Researcher: The target is a conserved domain protein from Anaerococcus, and the starting design is a 79-residue minibinder.

Target sequence: MYKEGYGNIPNKDKIIDYLEKAYENNPGKWIAKAWRMGQIAEKMAEDLELDSDIAFACASLARLSDGYEEGFKGNICAYEILRADSYFFPARISLTRSFPIKDINYCVNDLNISVKEKEFIDNFLYKYPYTAYDYLIQYLDFLVGREDLSLDRLNDLDHPHSKEISSKIYDLDDYFTKKLEKPIETYMPKTKRYKFPYRLFPKDK

Starting binder sequence: GIQEDLANADELSYEQKVDLFERLNAAKDSMTFDELARARKVLSRLVEKTWSKSPKQSQELYKLFVKIFESNPDFMDAL

Modelled complex:
Amino acid sequence: MYKEGYGNIPNKDKIIDYLEKAYENNPGKWIAKAWRMGQIAEKMAEDLELDSDIAFACASLARLSDGYEEGFKGNICAYEILRADSYFFPARISLTRSFPIKDINYCVNDLNISVKEKEFIDNFLYKYPYTAYDYLIQYLDFLVGREDLSLDRLNDLDHPHSKEISSKIYDLDDYFTKKLEKPIETYMPKTKRYKFPYRLFPKDK
Amino acid sequence: GIQEDLANADELSYEQKVDLFERLNAAKDSMTFDELARARKVLSRLVEKTWSKSPKQSQELYKLFVKIFESNPDFMDAL
């Protein structure tokens, strides 16, 4: 799907393909969170006057990294996978989602990359403005739990700059909850348990 | 002019911001690399500051930002 200013955005079938391939490489509960983030972002986008297709793609693919490498090296893997198929905006979100503050020292996950890669990221963060989609995914990455929406895991953030990072995420929470004007819980999928639509697994009887 | 509007960017109305972006797009081929780099920083900040007040206006400014810099090879960069 082409979106002016954002380029090509993968549809849900293509997104499922990416997530299933990543799951085959590294099975885990991360895929349930990834799909749930997409569903929540899609619904929030409707009330935020954002594009629901862009929001779904960026949020669901934000955790593609978890199928490949630990730390920020996984974000780079996801970036290169999506960029290779010309999904430039979701690829960009794979990098920016870990920087609620535009500074290499504020990466929320382990910055396990080379000096050359750090220079690339520094320049990347500097070149492009954050959009509402960047902020939304940064927020959802902390908000979306297994069965609820909660920022409680900010209390467990082990980072030299955890106070500043948490403050930024709480500022985003204040903005989004005011803008949405609905209880945040209304954006949870109707089923109490997330189910990823596994096309590779036989349905039960 | 463009340089005056860049220096006073925070005081521009939405319509004046759109006009600035459009004038920069028209003038970009006659600007130096350093001039474009400075303009990029100002335009980037304008997009970011607009998002909280109007996500819709911010999205429109972002489309103009991409148009100005779409020939930039960094969209295509690989590590």

Where do they meet?

Modeller: Binder helices 3 and 4 lie against a target loop running from Tyr128 to Thr131 and the tyrosine-rich surface around it, with further contacts from helix 5. All structures and outcomes here are computed, not measured. Each trial is compared with the reference, the best design so far.

Researcher: How does V47Y, in helix 3, fare?

Modeller: It ranks far worse. Val47 rests against target Pro129, whereas the tyrosine variant cannot be placed reliably on the target. The ring is probably too large for that space.

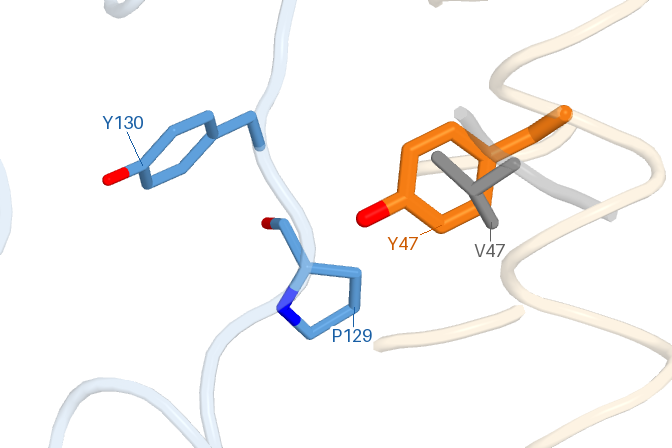
V47Y beside target Pro129 and Tyr130, with the old side chain gray, the new one orange and target residues blue. The close-ups each come from a single predicted structure, whose polar contacts are dashed; the text counts only contacts that most of the models share.

Researcher: And K67P, in helix 4?

Modeller: That ranks worse. Neither residue keeps a contact with the target, so the cause may be internal: proline lacks a backbone amide hydrogen and tends to disrupt helices.

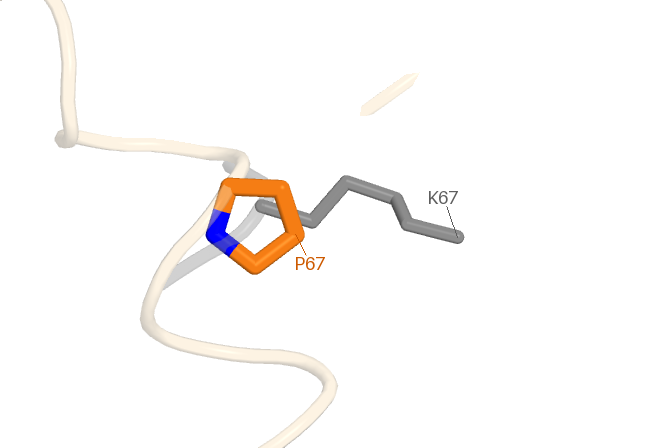
K67P, with no target residue near enough to be drawn.

Researcher: What about D74E, in helix 5?

Modeller: The ranking hardly moves. Asp74 grazes target Lys127 and Tyr128, while Glu74 hydrogen-bonds to that lysine through its own backbone. Gains and losses elsewhere may cancel out.

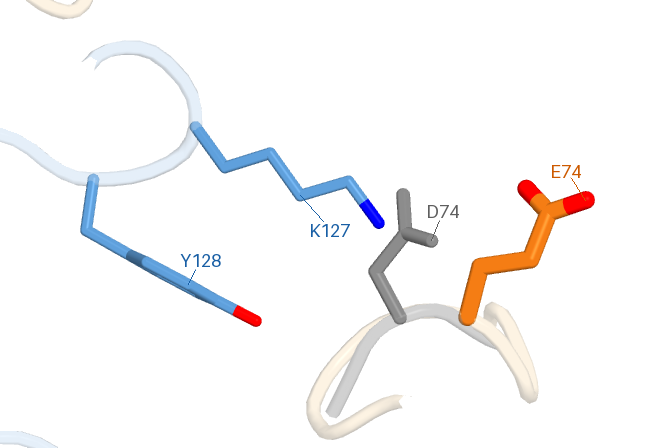
D74E with target Lys127 and Tyr128.

Researcher: M76R, in the same helix?

Modeller: It ranks about the same. Met76 lies against target Phe88 and makes a backbone hydrogen bond to target Arg83; arginine only brushes target Tyr128. The old contacts seem dispensable.

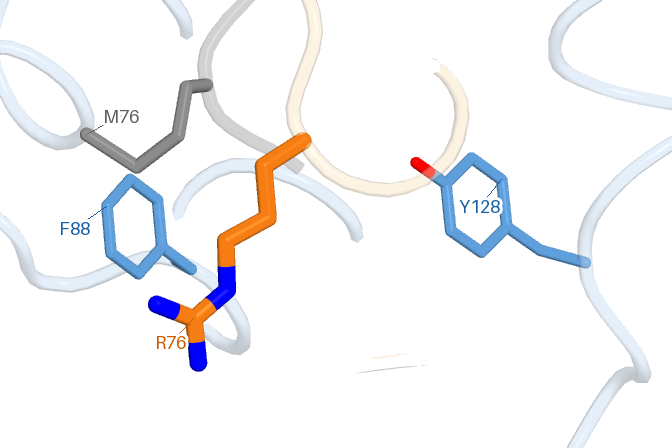
M76R near target Phe88 and Tyr128.

Researcher: What does E48V do in helix 3?

Modeller: It ranks far worse. Glu48 forms a salt bridge with target Lys102, fits against target Pro129 and Tyr130, and hydrogen-bonds to the latter's backbone. With valine, no dependable binding arrangement is predicted, plausibly because a short, nonpolar side chain can supply neither polar interaction.

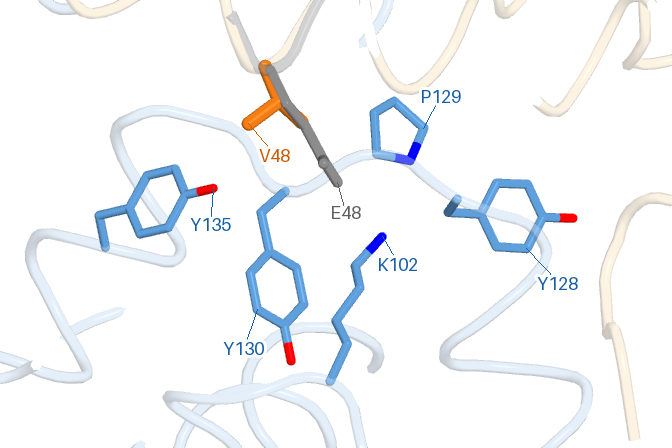
E48V laid onto the reference's pose, with target Lys102, Pro129 and Tyr130.

Researcher: And F65S, in helix 4?

Modeller: This one ranks worse. Phe65 leans on target Pro129, which serine scarcely reaches. The lost nonpolar contact may matter in this particular design.

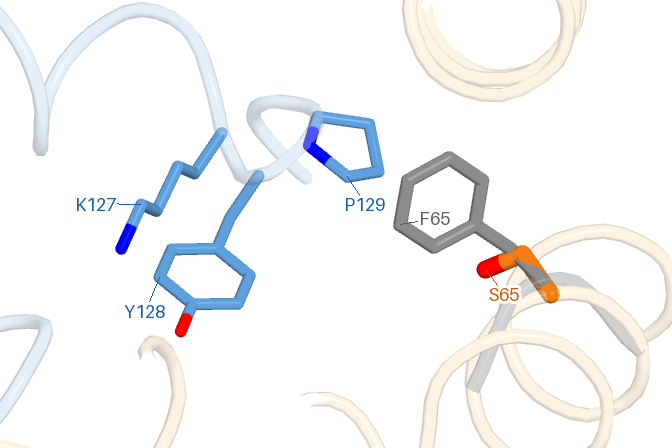
F65S beside target Lys127, Tyr128 and Pro129.

Researcher: How about Y62N, a turn earlier?

Modeller: The variant ranks worse. Tyr62 nestles among target Tyr6, Phe89, Pro129 and Thr131 and hydrogen-bonds to target Arg92. Asparagine keeps only the proline contact, apparently too short to span the patch. Binder Glu48 also loses its contacts with the target loop.

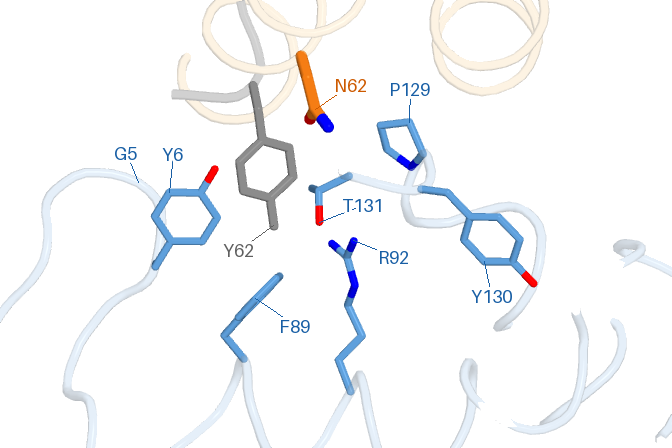
Y62N among target Tyr6, Phe89, Arg92, Pro129 and Thr131.

Researcher: What happens with R40H, in helix 3?

Modeller: It ranks far better and becomes the reference. Both residues lie against target Lys127, but histidine adds a hydrogen bond to its backbone. That bond may help, as may having less positive charge beside a lysine. Other contacts shift too, including a new salt bridge from binder Lys67 to target Glu4.

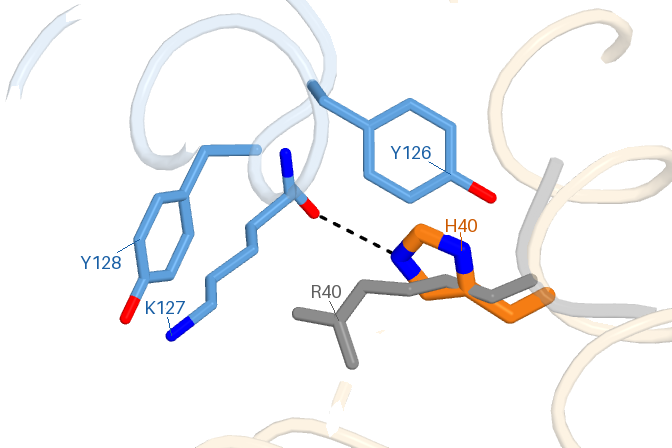
R40H with target Tyr126, Lys127 and Tyr128.

Researcher: With His40 in place, what about F65Y?

Modeller: It ranks level with the reference, so Phe65 stays. Tyrosine keeps the contact with target Pro129 and adds a hydrogen bond to the backbone of target Lys127. Such a bond may only repay the cost of taking a hydroxyl out of water.

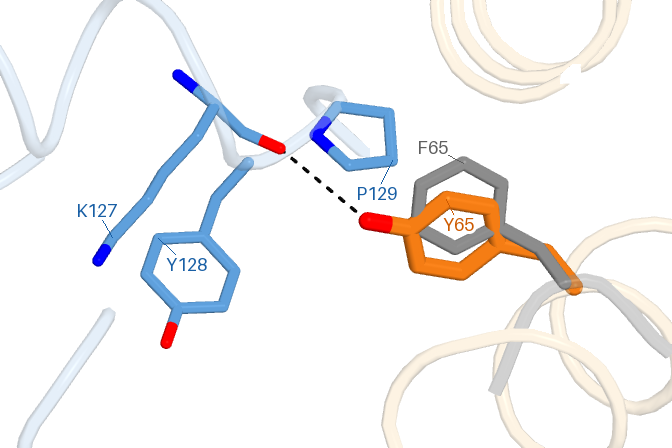
F65Y beside target Lys127, Tyr128 and Pro129.

Researcher: And W51M, in helix 3?

Modeller: The ranking is essentially unchanged. Methionine loses target Leu172 but retains tryptophan's contacts with target Ala132, Tyr135, Tyr175 and Phe176. A flexible hydrophobic chain seems to serve as well as the large ring.

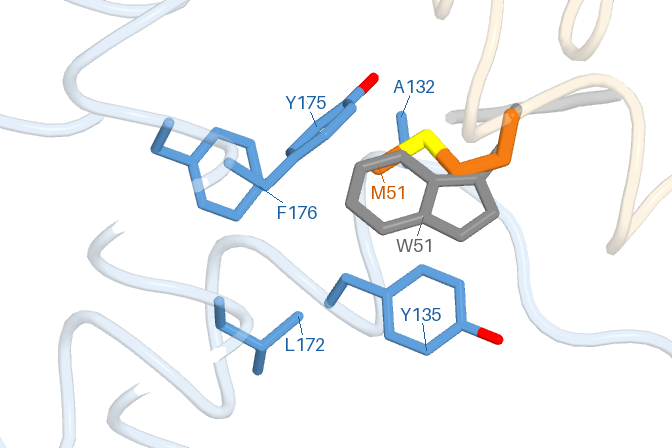
W51M among target Ala132, Tyr135, Leu172, Tyr175 and Phe176.

Researcher: How does S44Y, in that helix, compare?

Modeller: It ranks far worse. Ser44 just skims target Lys127 and Pro129. Tyrosine lies along target residues 126 to 129 and hydrogen-bonds to target Lys102 and the backbone of target Leu125. These added contacts do not explain the drop, though the ring may crowd binder Glu48, which loses its packing against target Tyr130.

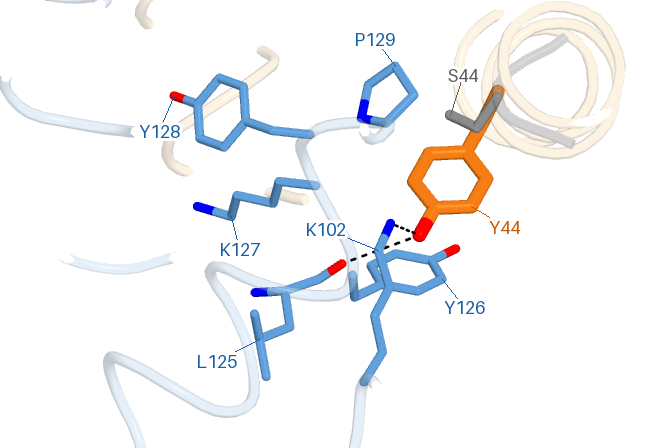
S44Y with target Lys102 and Leu125 through Pro129.

Researcher: What about F65W?

Modeller: That ranks better and is carried forward with His40. Phenylalanine meets target Pro129, while tryptophan covers target Tyr128 as well, and binder Ser44 settles against the proline. Broader coverage of the loop may help in this setting.

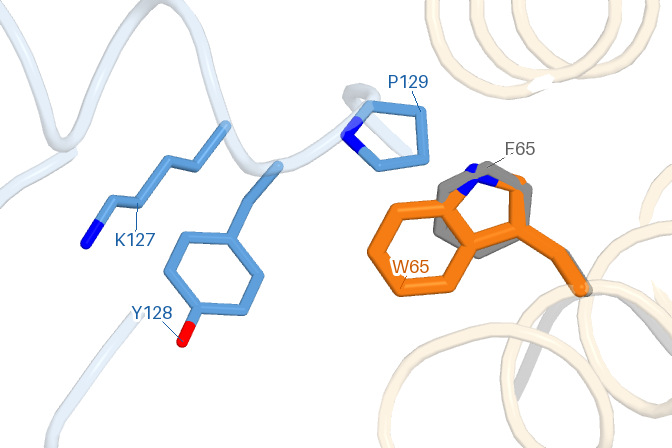
F65W beside target Lys127, Tyr128 and Pro129.

Researcher: And W51I on that design?

Modeller: It ranks better, so Ile51 joins the reference. Isoleucine keeps the contact with target Tyr135 and the backbone hydrogen bond to target Tyr175, but trades packing against target Leu172, Tyr175 and Phe176 for target Thr131 and Ala132. Since methionine makes no difference, the compact, branched shape may be what helps. Nearby, binder Lys53 gains a backbone hydrogen bond to target Lys179.

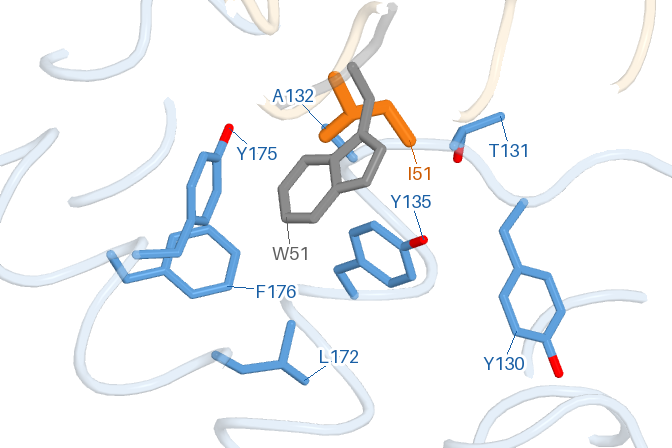
W51I among target Thr131, Ala132, Tyr135, Leu172, Tyr175 and Phe176.

Researcher: What does Q59F do in helix 4?

Modeller: The design ranks far worse. Gln59 sits against target Tyr6 and Tyr133 and hydrogen-bonds to the latter. Phenylalanine touches both, plus target Leu50, but cannot make that bond. Its bulk or the loss of the polar partner could be responsible.

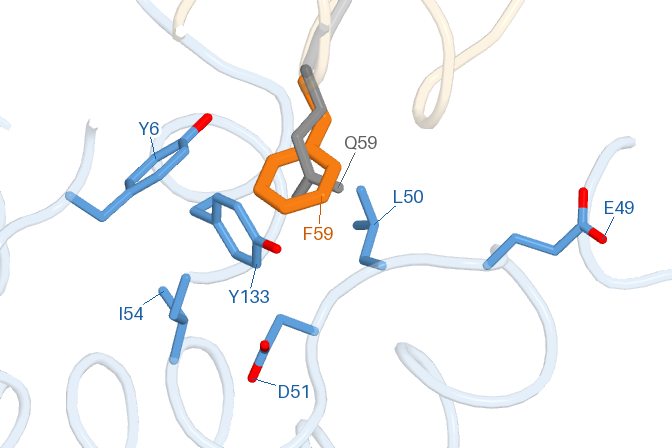
Q59F near target Tyr6, Leu50 and Tyr133.

Researcher: How about W65G?

Modeller: It ranks about the same, and Trp65 stays. Glycine gives up target Tyr128 and Pro129, while binder Glu70 gains a salt bridge to target Arg92 that might compensate. The surrounding design has also changed since the serine trial. Ring packing alone cannot explain all the results at this position.

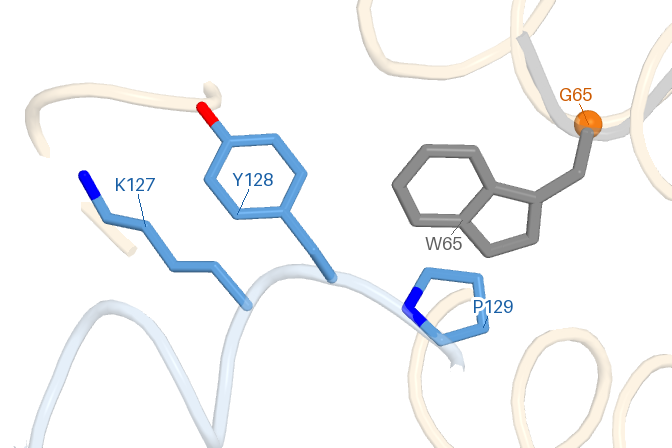
W65G beside target Lys127, Tyr128 and Pro129.

Researcher: And D77G, in helix 5?

Modeller: The ranking holds steady. Aspartate and glycine both make only glancing contact with target Lys127, suggesting that this side chain contributes little.

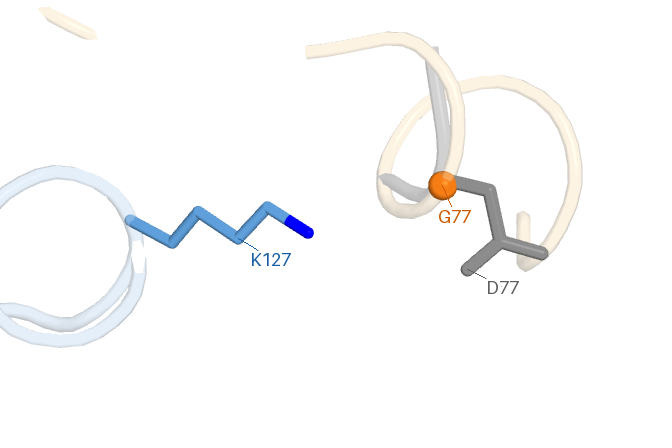
D77G near target Lys127.

Researcher: What about K56N, in helix 4?

Modeller: It ranks on a par with the reference and is not kept. Lys56 rests against target Glu49, whereas asparagine hydrogen-bonds to that residue's backbone, seemingly an even trade.

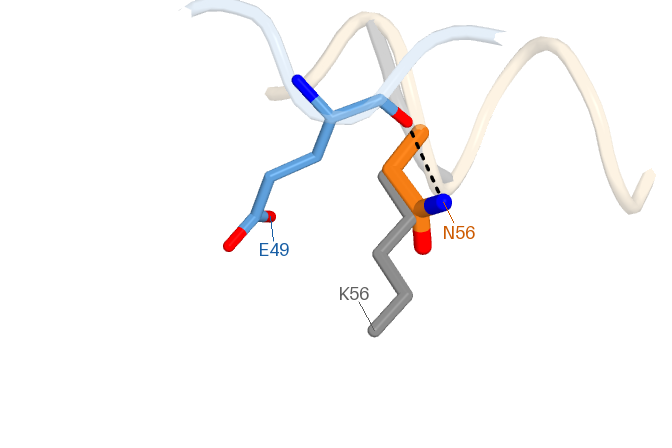
K56N with target Glu49.

Researcher: Which design is best overall?

Modeller: The one carrying R40H, W51I and F65W. It ranks far better than the start, and its interface is predicted with confidence.

Its sequence: GIQEDLANADELSYEQKVDLFERLNAAKDSMTFDELARAHKVLSRLVEKTISKSPKQSQELYKLWVKIFESNPDFMDAL

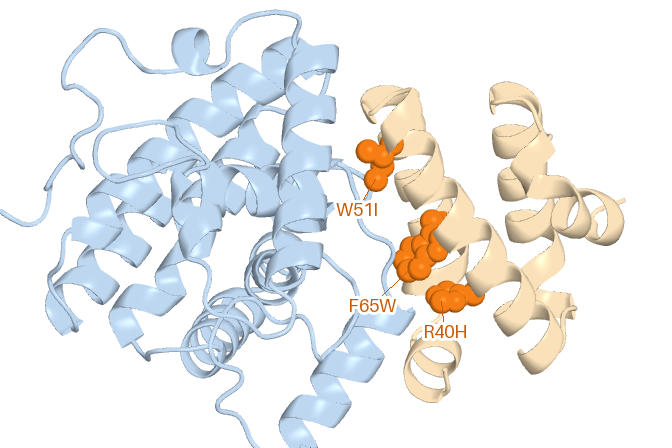
The final complex, with the target pale blue, the binder pale orange and the side chains changed by R40H, W51I and F65W as orange spheres.

Researcher: So what does this target want from a binder?

Modeller: The predictions favor a close fit around target Pro129, framed by specific polar contacts. On binder helix 3, that means histidine at 40 bonding to the backbone of target Lys127, glutamate at 48 pairing with target Lys102, and compact hydrophobic residues at 47 and 51.

On binder helix 4, they favor glutamine at 59 bonding to target Tyr133 and tyrosine at 62 reaching from the loop to target Arg92. Tryptophan is preferred to phenylalanine at binder position 65, although the need for a ring there appears to depend on context. Binder positions 56, 74, 76 and 77 tolerate the edits tried.

The predictions argue against shortening binder Glu48 or Tyr62, putting proline within helix 4, or placing bulky aromatic rings at 44, 47 or 59, even where a ring adds contacts.